Engineer: What is the target?

Analyst: A Bacteroides protein of the endonuclease/exonuclease/phosphatase family, possibly just one domain of it. The site is a short helix with neighboring strands and loops. Every structure and binding effect here is computed, and none is measured.

Engineer: The target sequence is: MKNGDFGLSETPDSIGKKGWDAACERIVTWAVLKDKVSGREIAAFNTHFDHVGKVARRESAVLILEKIKQMAGDLPVIVIGDFNGTVDSEPVTVLTEGGMKNACVTAKVAYGPTWSFHDFGRIPVEKRRLIDFIFIKGAVEVERYRTIDDKPDNGYLSDHVPVMAILKL

The starting binder, a nanobody, is: EVQLVESGGGLVQAGGSLRLFCAASGFTISNEVFAWLRQAPGKRREWVALISRAGITLYADSVKDRFTISRDNAKNTVSLQMNSLKPEDTAIYFCARYDYGNFDLWGQGTQVTVSS

Backbone model:
């Protein structure tokens, strides 16, 4: 099975470098996964875009599209993570204009809040943003999509709520 | 013939409201994804509001809490309620259907002009 990582920078093969105007070193981890029953393969990419660098976020989306072309071929693709940008932001629009579908847009059934970042509850609900996404490409469908705002105790487990998709290959 | 036709544009004073309509013909709008986009002079066309397949509404930060997208399946229309309008909202507004990773059907656009 193929897997690896690359940096979100001008030199993707050199891990540990800040890219463009980024505040942090950012990477993508990826793997080609195989369904043991059907033998079908899917390319999965996981990342966390920089929270400061606007150029870095846009260029990171461009780089991911390039890497998908190089290594995924005709495989279905999933890209997941915290993009530090809203649906109308450049990193998200670069991915969708590059042929990816946003799971929260294309799912037949969806429920949960329309936000993911709450800063441990400090952000009032009306100001909260959706900045975590699941993007897909190719022969894959989104059956269900959910943001999960359940709190199993009296605290917050993260400053984000999880996003989830159930896919059909 | 499959088409989208926008209406409801016009001149309005800053702070005012306007409601745009997008009438679909040749297909039913249920289970489709629609967006309103706008293009100001000298600017790229930008996304402002979207209604997802499942009915989730999403908005650009610049219009959040001022604009409301909705769908009326009985009238086969999508609408955009625009409140607290600002001069920077001046643009041609387009209704578009989202399909296969891009917008595959567009209306002709309707002009919205917000005077100060």
């Amino acid at each position: 099975m193929k897997n690896g990582d690359f940096g979100l920078s001008e030199t993707p093969d050199s891990i540990g470098k800040k890219g463009w105007d980024a505040a942090c070193e950012r990477i993508v981890t990826w793997a080609v996964l195989k369904d043991k029953v059907s033998g079908r393969e899917i390319a999965a990419f996981n990342t966390h875009f920089d929270h400061v660098g606007k150029v870095a976020r846009r260029e990171s989306a461009v780089l991911i599209l390039e890497k998908i072309k190089q290594m995924a071929g005709d495989l279905p693709v999933i890209v997941i993570g915290d993009f530090n940008g809203t649906v109308d932001s450049e990193p998200v629009t670069v991915l969708t204009e590059g042929g990816m579908k946003n799971a929260c847009v294309t799912a037949k059934v969806a429920y949960g809040p329309t936000w993911s970042f709450h800063d441990f509850g400090r952000i009032p609900v009306e100001k909260r943003r959706l900045i975590d996404f699941i993007f897909i490409k190719g022969a894959v469908e989104v059956e269900r999509y959910r943001t999960i705002d359940d709190k199993p105790d009296n605290g917050y487990l993260s400053d984000h709520v999880p996003v989830m998709a159930i896919l059909k290959l | 013939e499959v088409q989208l036709v926008e209406s409801g544009g016009g001149l309005v004073q800053a702070g005012g409201s306007l409601r745009l309509f997008c009438a679909a013909s040749g297909f039913t709008i249920s289970n489709e994804v629609f967006a309103w986009l706008r293009q100001a002079p000298g600017k790229r066309r930008e996304w402002v509001a979207l209604i997802s397949r499942a009915g989730i509404t999403l908005y650009a930060d610049s219009v959040k809490d001022r604009f409301t997208i909705s769908r009326d399946n009985a009238k086969n229309t999508v609408s955009l309620q625009m409140n607290s309008l600002k001069p920077e909202d001046t643009a041609i507004y387009f209704c578009a259907r989202y399909d296969y990773g891009n917008f595959d059907l567009w209306g002709q656009g309707t002009q919205v002009t917000v005077s100060s």

Numbering runs sequentially along each chain, without an antibody scheme. How do they meet?

Analyst: The binder's three recognition loops, the CDRs, gather around target Val105 in that helix. CDR2 also covers target Val87, Val109 and Ala110, while framework Asp61 forms a salt bridge with target Arg129. This design is our first reference.

Engineer: Take Arg53→Glu in CDR2. The arginine makes a backbone-to-backbone hydrogen bond with target Val105 and rests against Thr106 and Lys108. Is the edit an improvement or a liability?

Analyst: A predicted liability, so the reference stays. The mutant has no reliable binding pose. An acid near target Lys108 looks attractive, but arginine's long side chain may matter more than that charge pairing.

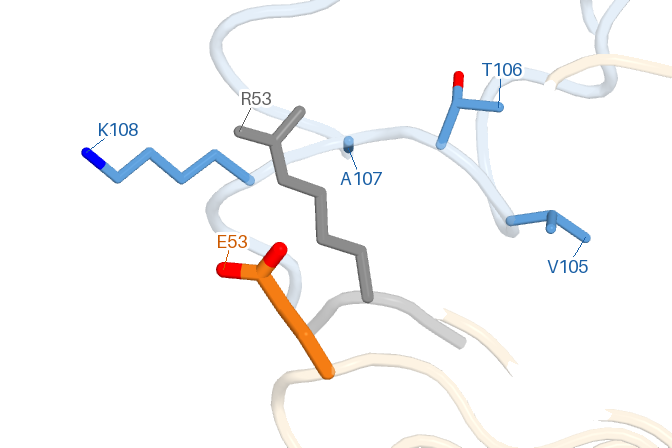
Arg53→Glu overlaid on the reference pose near target Val105 to Lys108, with the old side chain gray, the new one orange and target residues blue. Only one of the repeated predictions is pictured each time, with dashes for its possible hydrogen bonds; the description keeps to bonds found in a majority of the models.

Engineer: Gly101→His, in CDR3, replaces a residue that only grazes target Thr96, Met100 and Lys101. Does this mutant bind more tightly or more loosely?

Analyst: Much more tightly, as predicted, and it becomes the reference. The histidine hydrogen-bonds to the backbone of target Thr96 and Met100 and lies against Gly99 and Met100. Binder Tyr100 also gains contact with target Val105 and Thr106. A polar ring probably reaches backbone groups that glycine leaves unused.

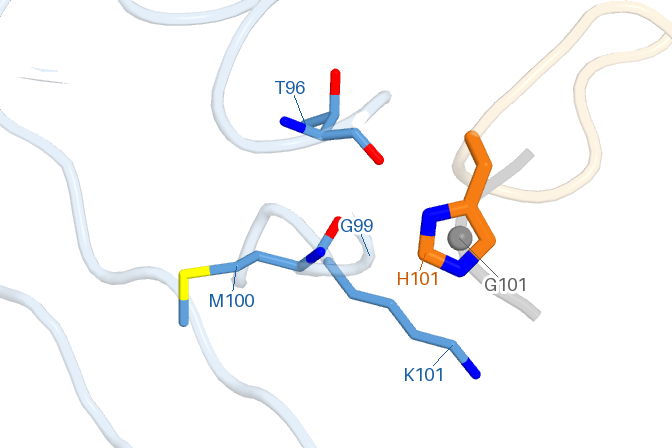
Gly101→His with target Thr96, Gly99, Met100 and Lys101.

Engineer: Val33 in CDR1 sits against target Val105. Which direction does binding move with Val33→Trp?

Analyst: Sharply downward in the prediction, with no dependable pose. Two valines make a compact nonpolar contact, and the large indole probably has no room there.

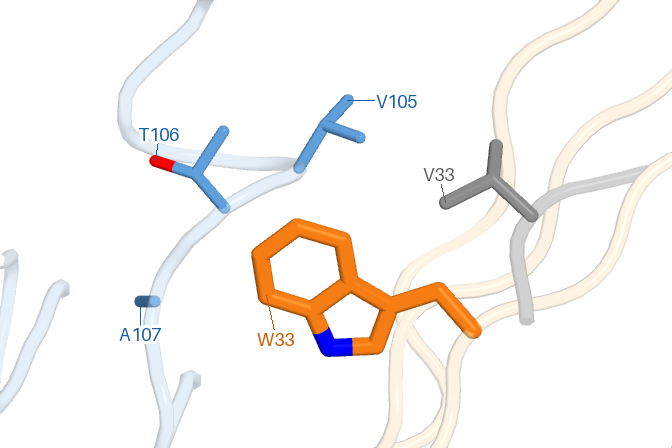
Val33→Trp with target Val105, Thr106 and Ala107.

Engineer: Tyr98 in CDR3 also leans on target Val105. Where does Tyr98→Lys land relative to the reference?

Analyst: Far below it, as modelled, and its placement is uncertain. A flexible, charged chain is likely a poor substitute for an aromatic face beside valine.

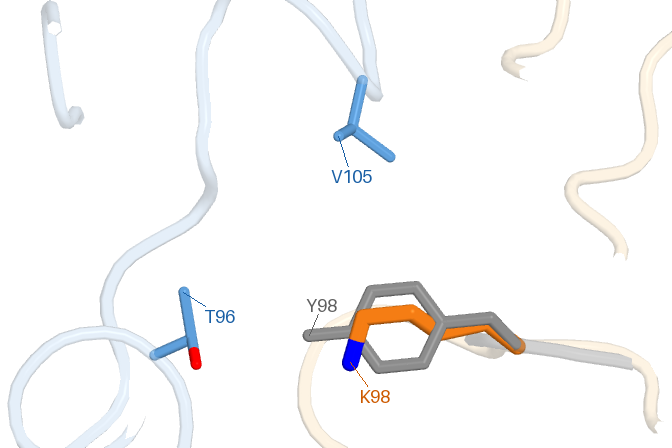
Tyr98→Lys overlaid on the reference pose near target Thr96 and Val105.

Engineer: Back at binder Val33, against target Val105, does Val33→Tyr tighten or loosen binding?

Analyst: It loosens it greatly, by the look of the prediction, again without a trustworthy pose. Both aromatic replacements fare badly, which suggests limited space.

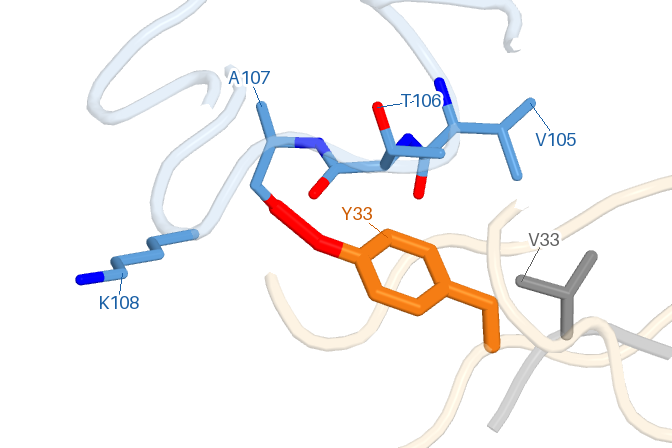
Val33→Tyr with target Val105 to Lys108.

Engineer: Next is Leu50→Phe + Leu58→Phe in CDR2. Leu50 just brushes target Val105, and Leu58 contacts target Val87 and Leu130. Does the mutant bind less or more avidly?

Analyst: Far less avidly, the prediction says, and no clear pose emerges. The added bulk may crowd the interface, but this pair cannot show which ring is responsible.

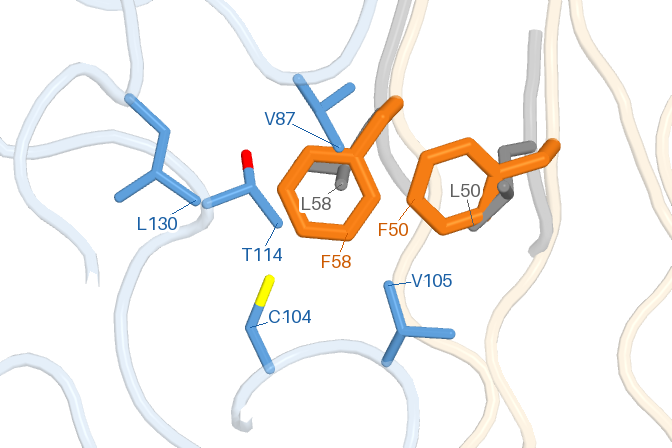
Leu50→Phe + Leu58→Phe with target Val87, Cys104, Val105, Thr114 and Leu130.

Engineer: Tyr98→Ser removes the binder's ring from beside target Val105. Improvement or liability?

Analyst: A large predicted liability. Serine keeps no stable contact with the target, and binder Tyr100 loses target Val105 too. Other contacts shift, with binder Ala60 and Asp61 engaging target Asp88. Since lysine and serine both fare badly, the ring itself seems important.

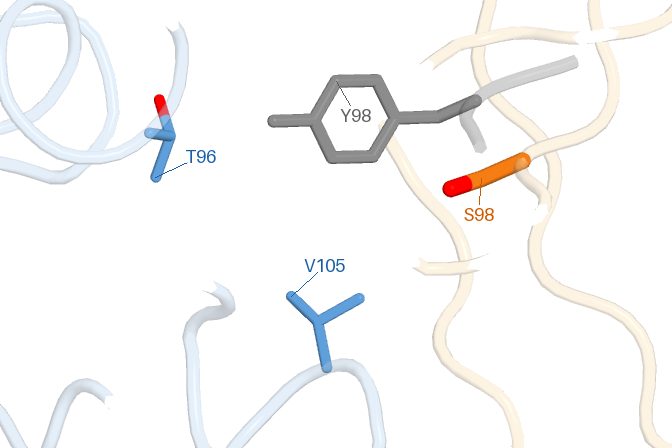
Tyr98→Ser with target Thr96 and Val105.

Engineer: Ala54 in CDR2 nestles against target Val109 and Ala110. Is binding tighter or looser with Ala54→Trp?

Analyst: Much looser, as computed, with no credible pose. Alanine's methyl group lets the loop lie close to this strand, and tryptophan probably pushes it away.

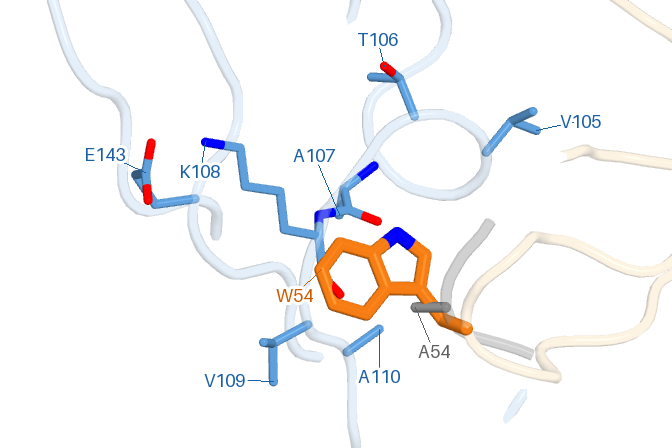
Ala54→Trp overlaid on the reference pose near target Val105 to Ala110 and Glu143.

Engineer: In this reference, binder Arg53 keeps its backbone bond to target Val105, touches Thr106 and hydrogen-bonds to that residue's backbone. Which way does Arg53→Tyr move binding?

Analyst: Steeply downward in the model, and the pose is unresolved. Neither an acid nor a ring replaces arginine, perhaps because neither combines its reach, flexibility and hydrogen-bond donors.

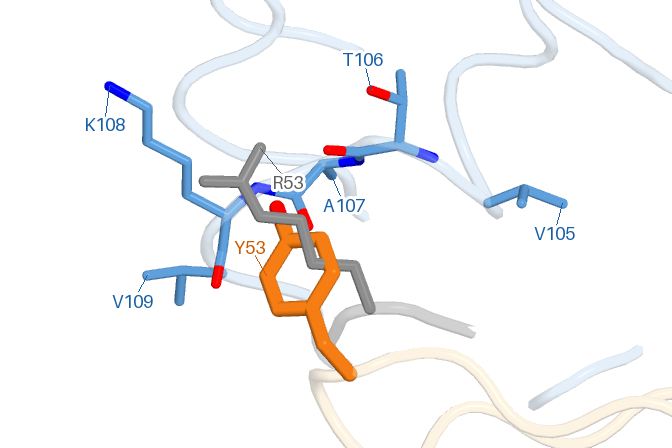
Arg53→Tyr overlaid on the reference pose near target Val105 to Val109.

Engineer: Binder Tyr100 in CDR3 lies across target Lys101, Val105 and Thr106. Where does Tyr100→Thr land?

Analyst: Below the reference, by prediction. Threonine keeps only target Lys101, and binder Arg53 loses its bond to the target Thr106 backbone. Binder Leu50 regains target Val105, but that apparently doesn't make up for the weakened hold on Thr106.

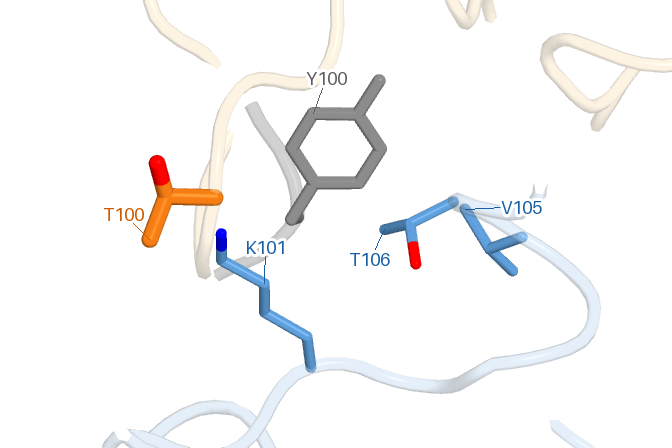
Tyr100→Thr with target Lys101, Val105 and Thr106.

Engineer: Consider Arg53→Asp + Leu58→Gln. The arginine bonds to target Val105 and Thr106, and the leucine meets target Val87 and Leu130. Tightened or loosened?

Analyst: Greatly loosened, going by the model, with no convincing pose. Aspartate is short and acidic, and glutamine puts a polar amide on a nonpolar patch. Either could hurt, though the result fits the other Arg53 replacements.

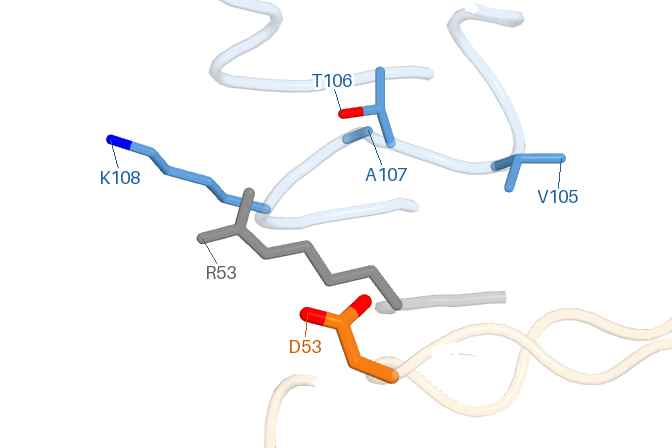
The Arg53→Asp edit overlaid on the reference pose near target Val105 to Lys108.

Engineer: Now Ile56→Leu + Tyr100→Asp. Ile56 in CDR2 touches target Cys104, Ala110, Thr114 and Tyr145, while Tyr100 covers target Lys101, Val105 and Thr106. Less or more avid binding?

Analyst: More avid, as predicted, and both edits enter the reference. Leu56 keeps those partners except Cys104, and binder Leu58 picks up target Thr114. Asp100 touches target Lys101 and hydrogen-bonds to Thr106. Unlike threonine, it holds on to Thr106, and its charge may suit the lysine. Still, neither edit appears alone, so neither can take the credit.

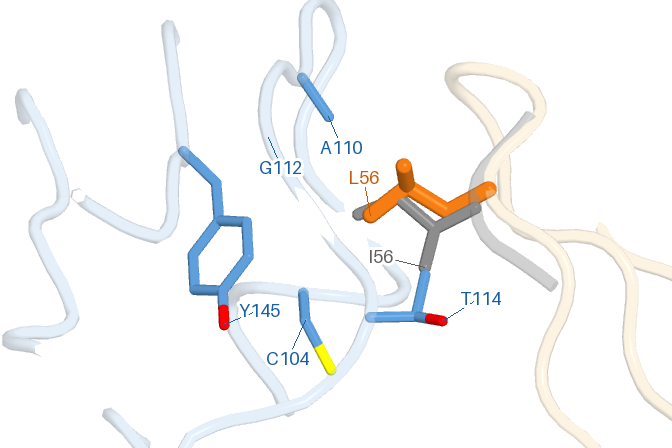
The Ile56→Leu edit with target Cys104, Ala110, Gly112, Thr114 and Tyr145.

Engineer: The binder's new Leu56 rests on target Ala110, Thr114 and Tyr145. Does Leu56→Trp help, or is it a liability?

Analyst: Neither; it's about neutral in the prediction, so leucine stays. Tryptophan keeps those contacts and adds target Cys104, Tyr111 and Pro113. There seems to be room here, but the contacts don't explain why broader coverage brings no gain.

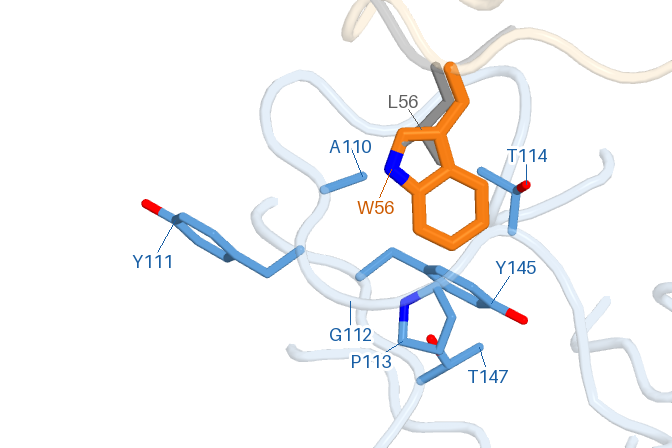
Leu56→Trp with target Ala110 to Thr114, Tyr145 and Thr147.

Engineer: What about Ala54→Val + Thr57→Val in CDR2? Ala54 now shares a backbone hydrogen bond with target Ala107, besides touching Val109 and Ala110. Thr57 hardly reaches target Thr114. Tighter or looser?

Analyst: Predicted to be far looser, with no settled pose. Branching at position 54 could disturb the close backbone approach, though losing the Thr57 hydroxyl might also contribute.

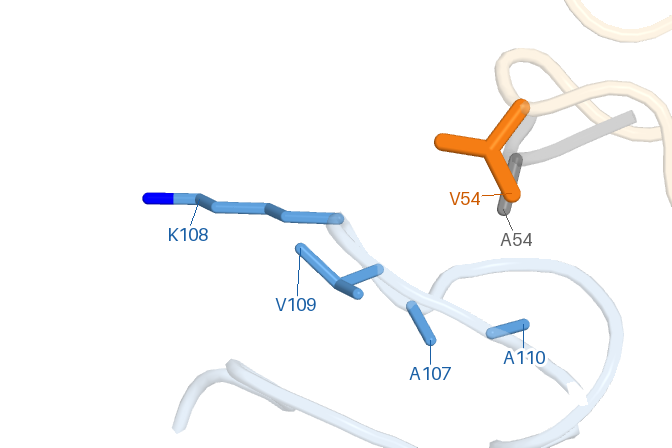
The Ala54→Val edit with target Ala107 to Ala110.

Engineer: In CDR3, take His101→Gly + Asn102→Arg. The histidine bonds to the backbone of target Thr96 and Met100 and contacts Gly99 to Lys101. The asparagine skims target Glu97. Which direction does binding move?

Analyst: Downward, as computed. Glycine only grazes target Thr96 and Glu97, and arginine finds no lasting partner despite that nearby acid. Binder Asp100 loses target Lys101 and Thr106, and binder Arg53 loses its Thr106 bond. This fits histidine supporting its neighbors, although the two edits aren't separated.

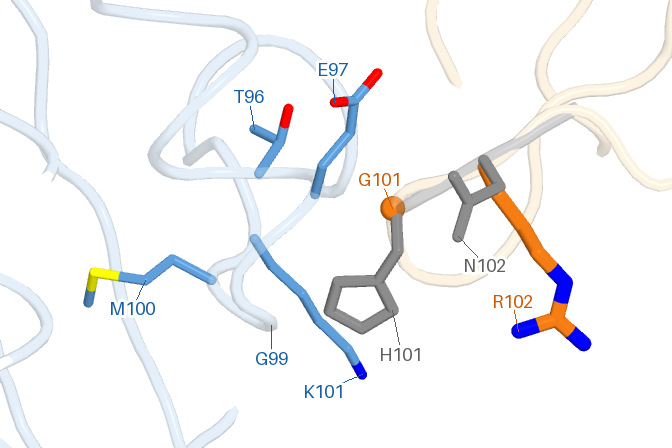
His101→Gly + Asn102→Arg with target Thr96, Glu97, Gly99, Met100 and Lys101.

Engineer: Where does Ala54→Val land on its own, given the alanine's backbone bond to target Ala107 and its contact with Val109 and Ala110?

Analyst: Far below the reference in the prediction, again lacking a reliable pose. So this edit is enough for a large loss without Thr57→Val. With tryptophan also faring badly, the space seems to admit little beyond a methyl group.

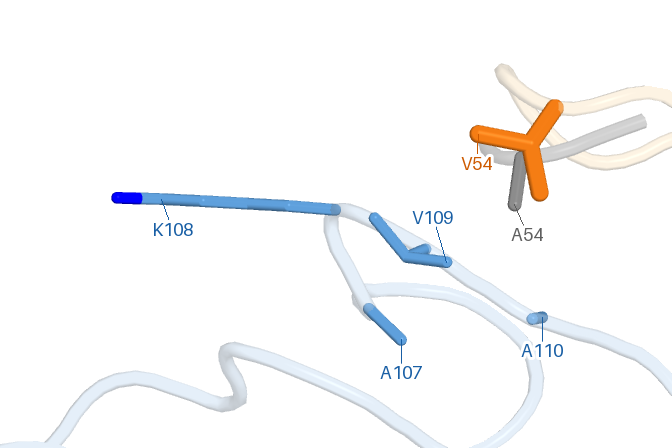
Ala54→Val with target Ala107, Lys108, Val109 and Ala110.

Engineer: Binder Leu58 currently touches target Val87 and Thr114. Does Leu58→Phe alone tighten or loosen binding?

Analyst: It tightens it, by the look of the model, and the mutant becomes the reference. The ring keeps both partners and adds target Cys104 and Leu130, probably filling this largely nonpolar patch better. That casts suspicion on Leu50→Phe in the earlier pair, though the reference has changed since.

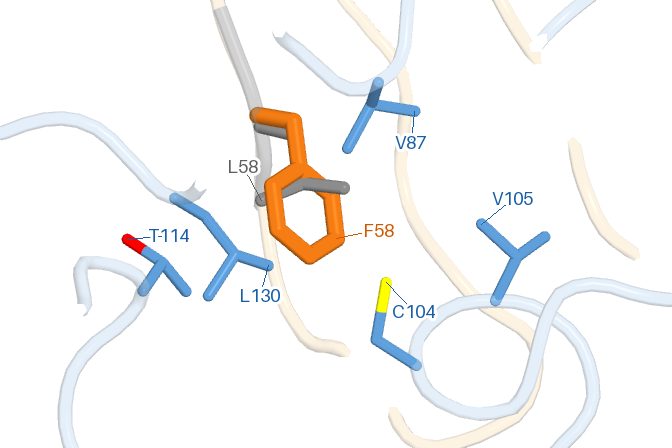
Leu58→Phe with target Val87, Cys104, Val105, Thr114 and Leu130.

Engineer: Which design is best overall?

Analyst: The one carrying Ile56→Leu + Leu58→Phe + Tyr100→Asp + Gly101→His. It is predicted to bind far better than the start, with a confidently modelled interface.

Its sequence is: EVQLVESGGGLVQAGGSLRLFCAASGFTISNEVFAWLRQAPGKRREWVALISRAGLTFYADSVKDRFTISRDNAKNTVSLQMNSLKPEDTAIYFCARYDDHNFDLWGQGTQVTVSS

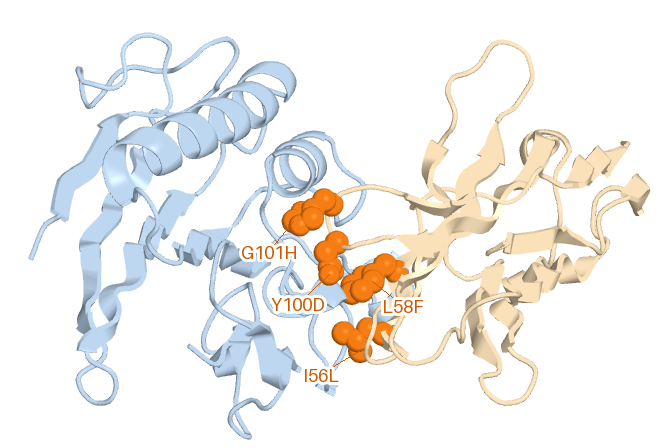
The final complex, with the target pale blue, the binder pale orange and the side chains that differ from the start as orange spheres.

Engineer: So what does this target want from a binder?

Analyst: The predictions favor a close fit around target Val105, with a compact valine at binder position 33, an aromatic tyrosine at 98 and probably leucine at 50. In CDR2, they favor arginine at 53 beside target Thr106, and little more than alanine at 54, where the backbones meet.

Larger nonpolar side chains belong farther along that loop. Phenylalanine at 58 spans target Val87, Cys104, Thr114 and Leu130, while 56 takes leucine or tryptophan about equally. In CDR3, histidine at 101 supplies hydrogen bonds to the target backbone and gives the largest predicted gain. Aspartate at 100 is favored together with Leu56. Framework Asp61 and Lys64 hold target Arg129 and Arg128, though no mutant tests them.

The predictions argue against aromatic bulk at binder position 33, valine or tryptophan at 54, acids or tyrosine at 53, losing the ring at 98, and threonine at 100.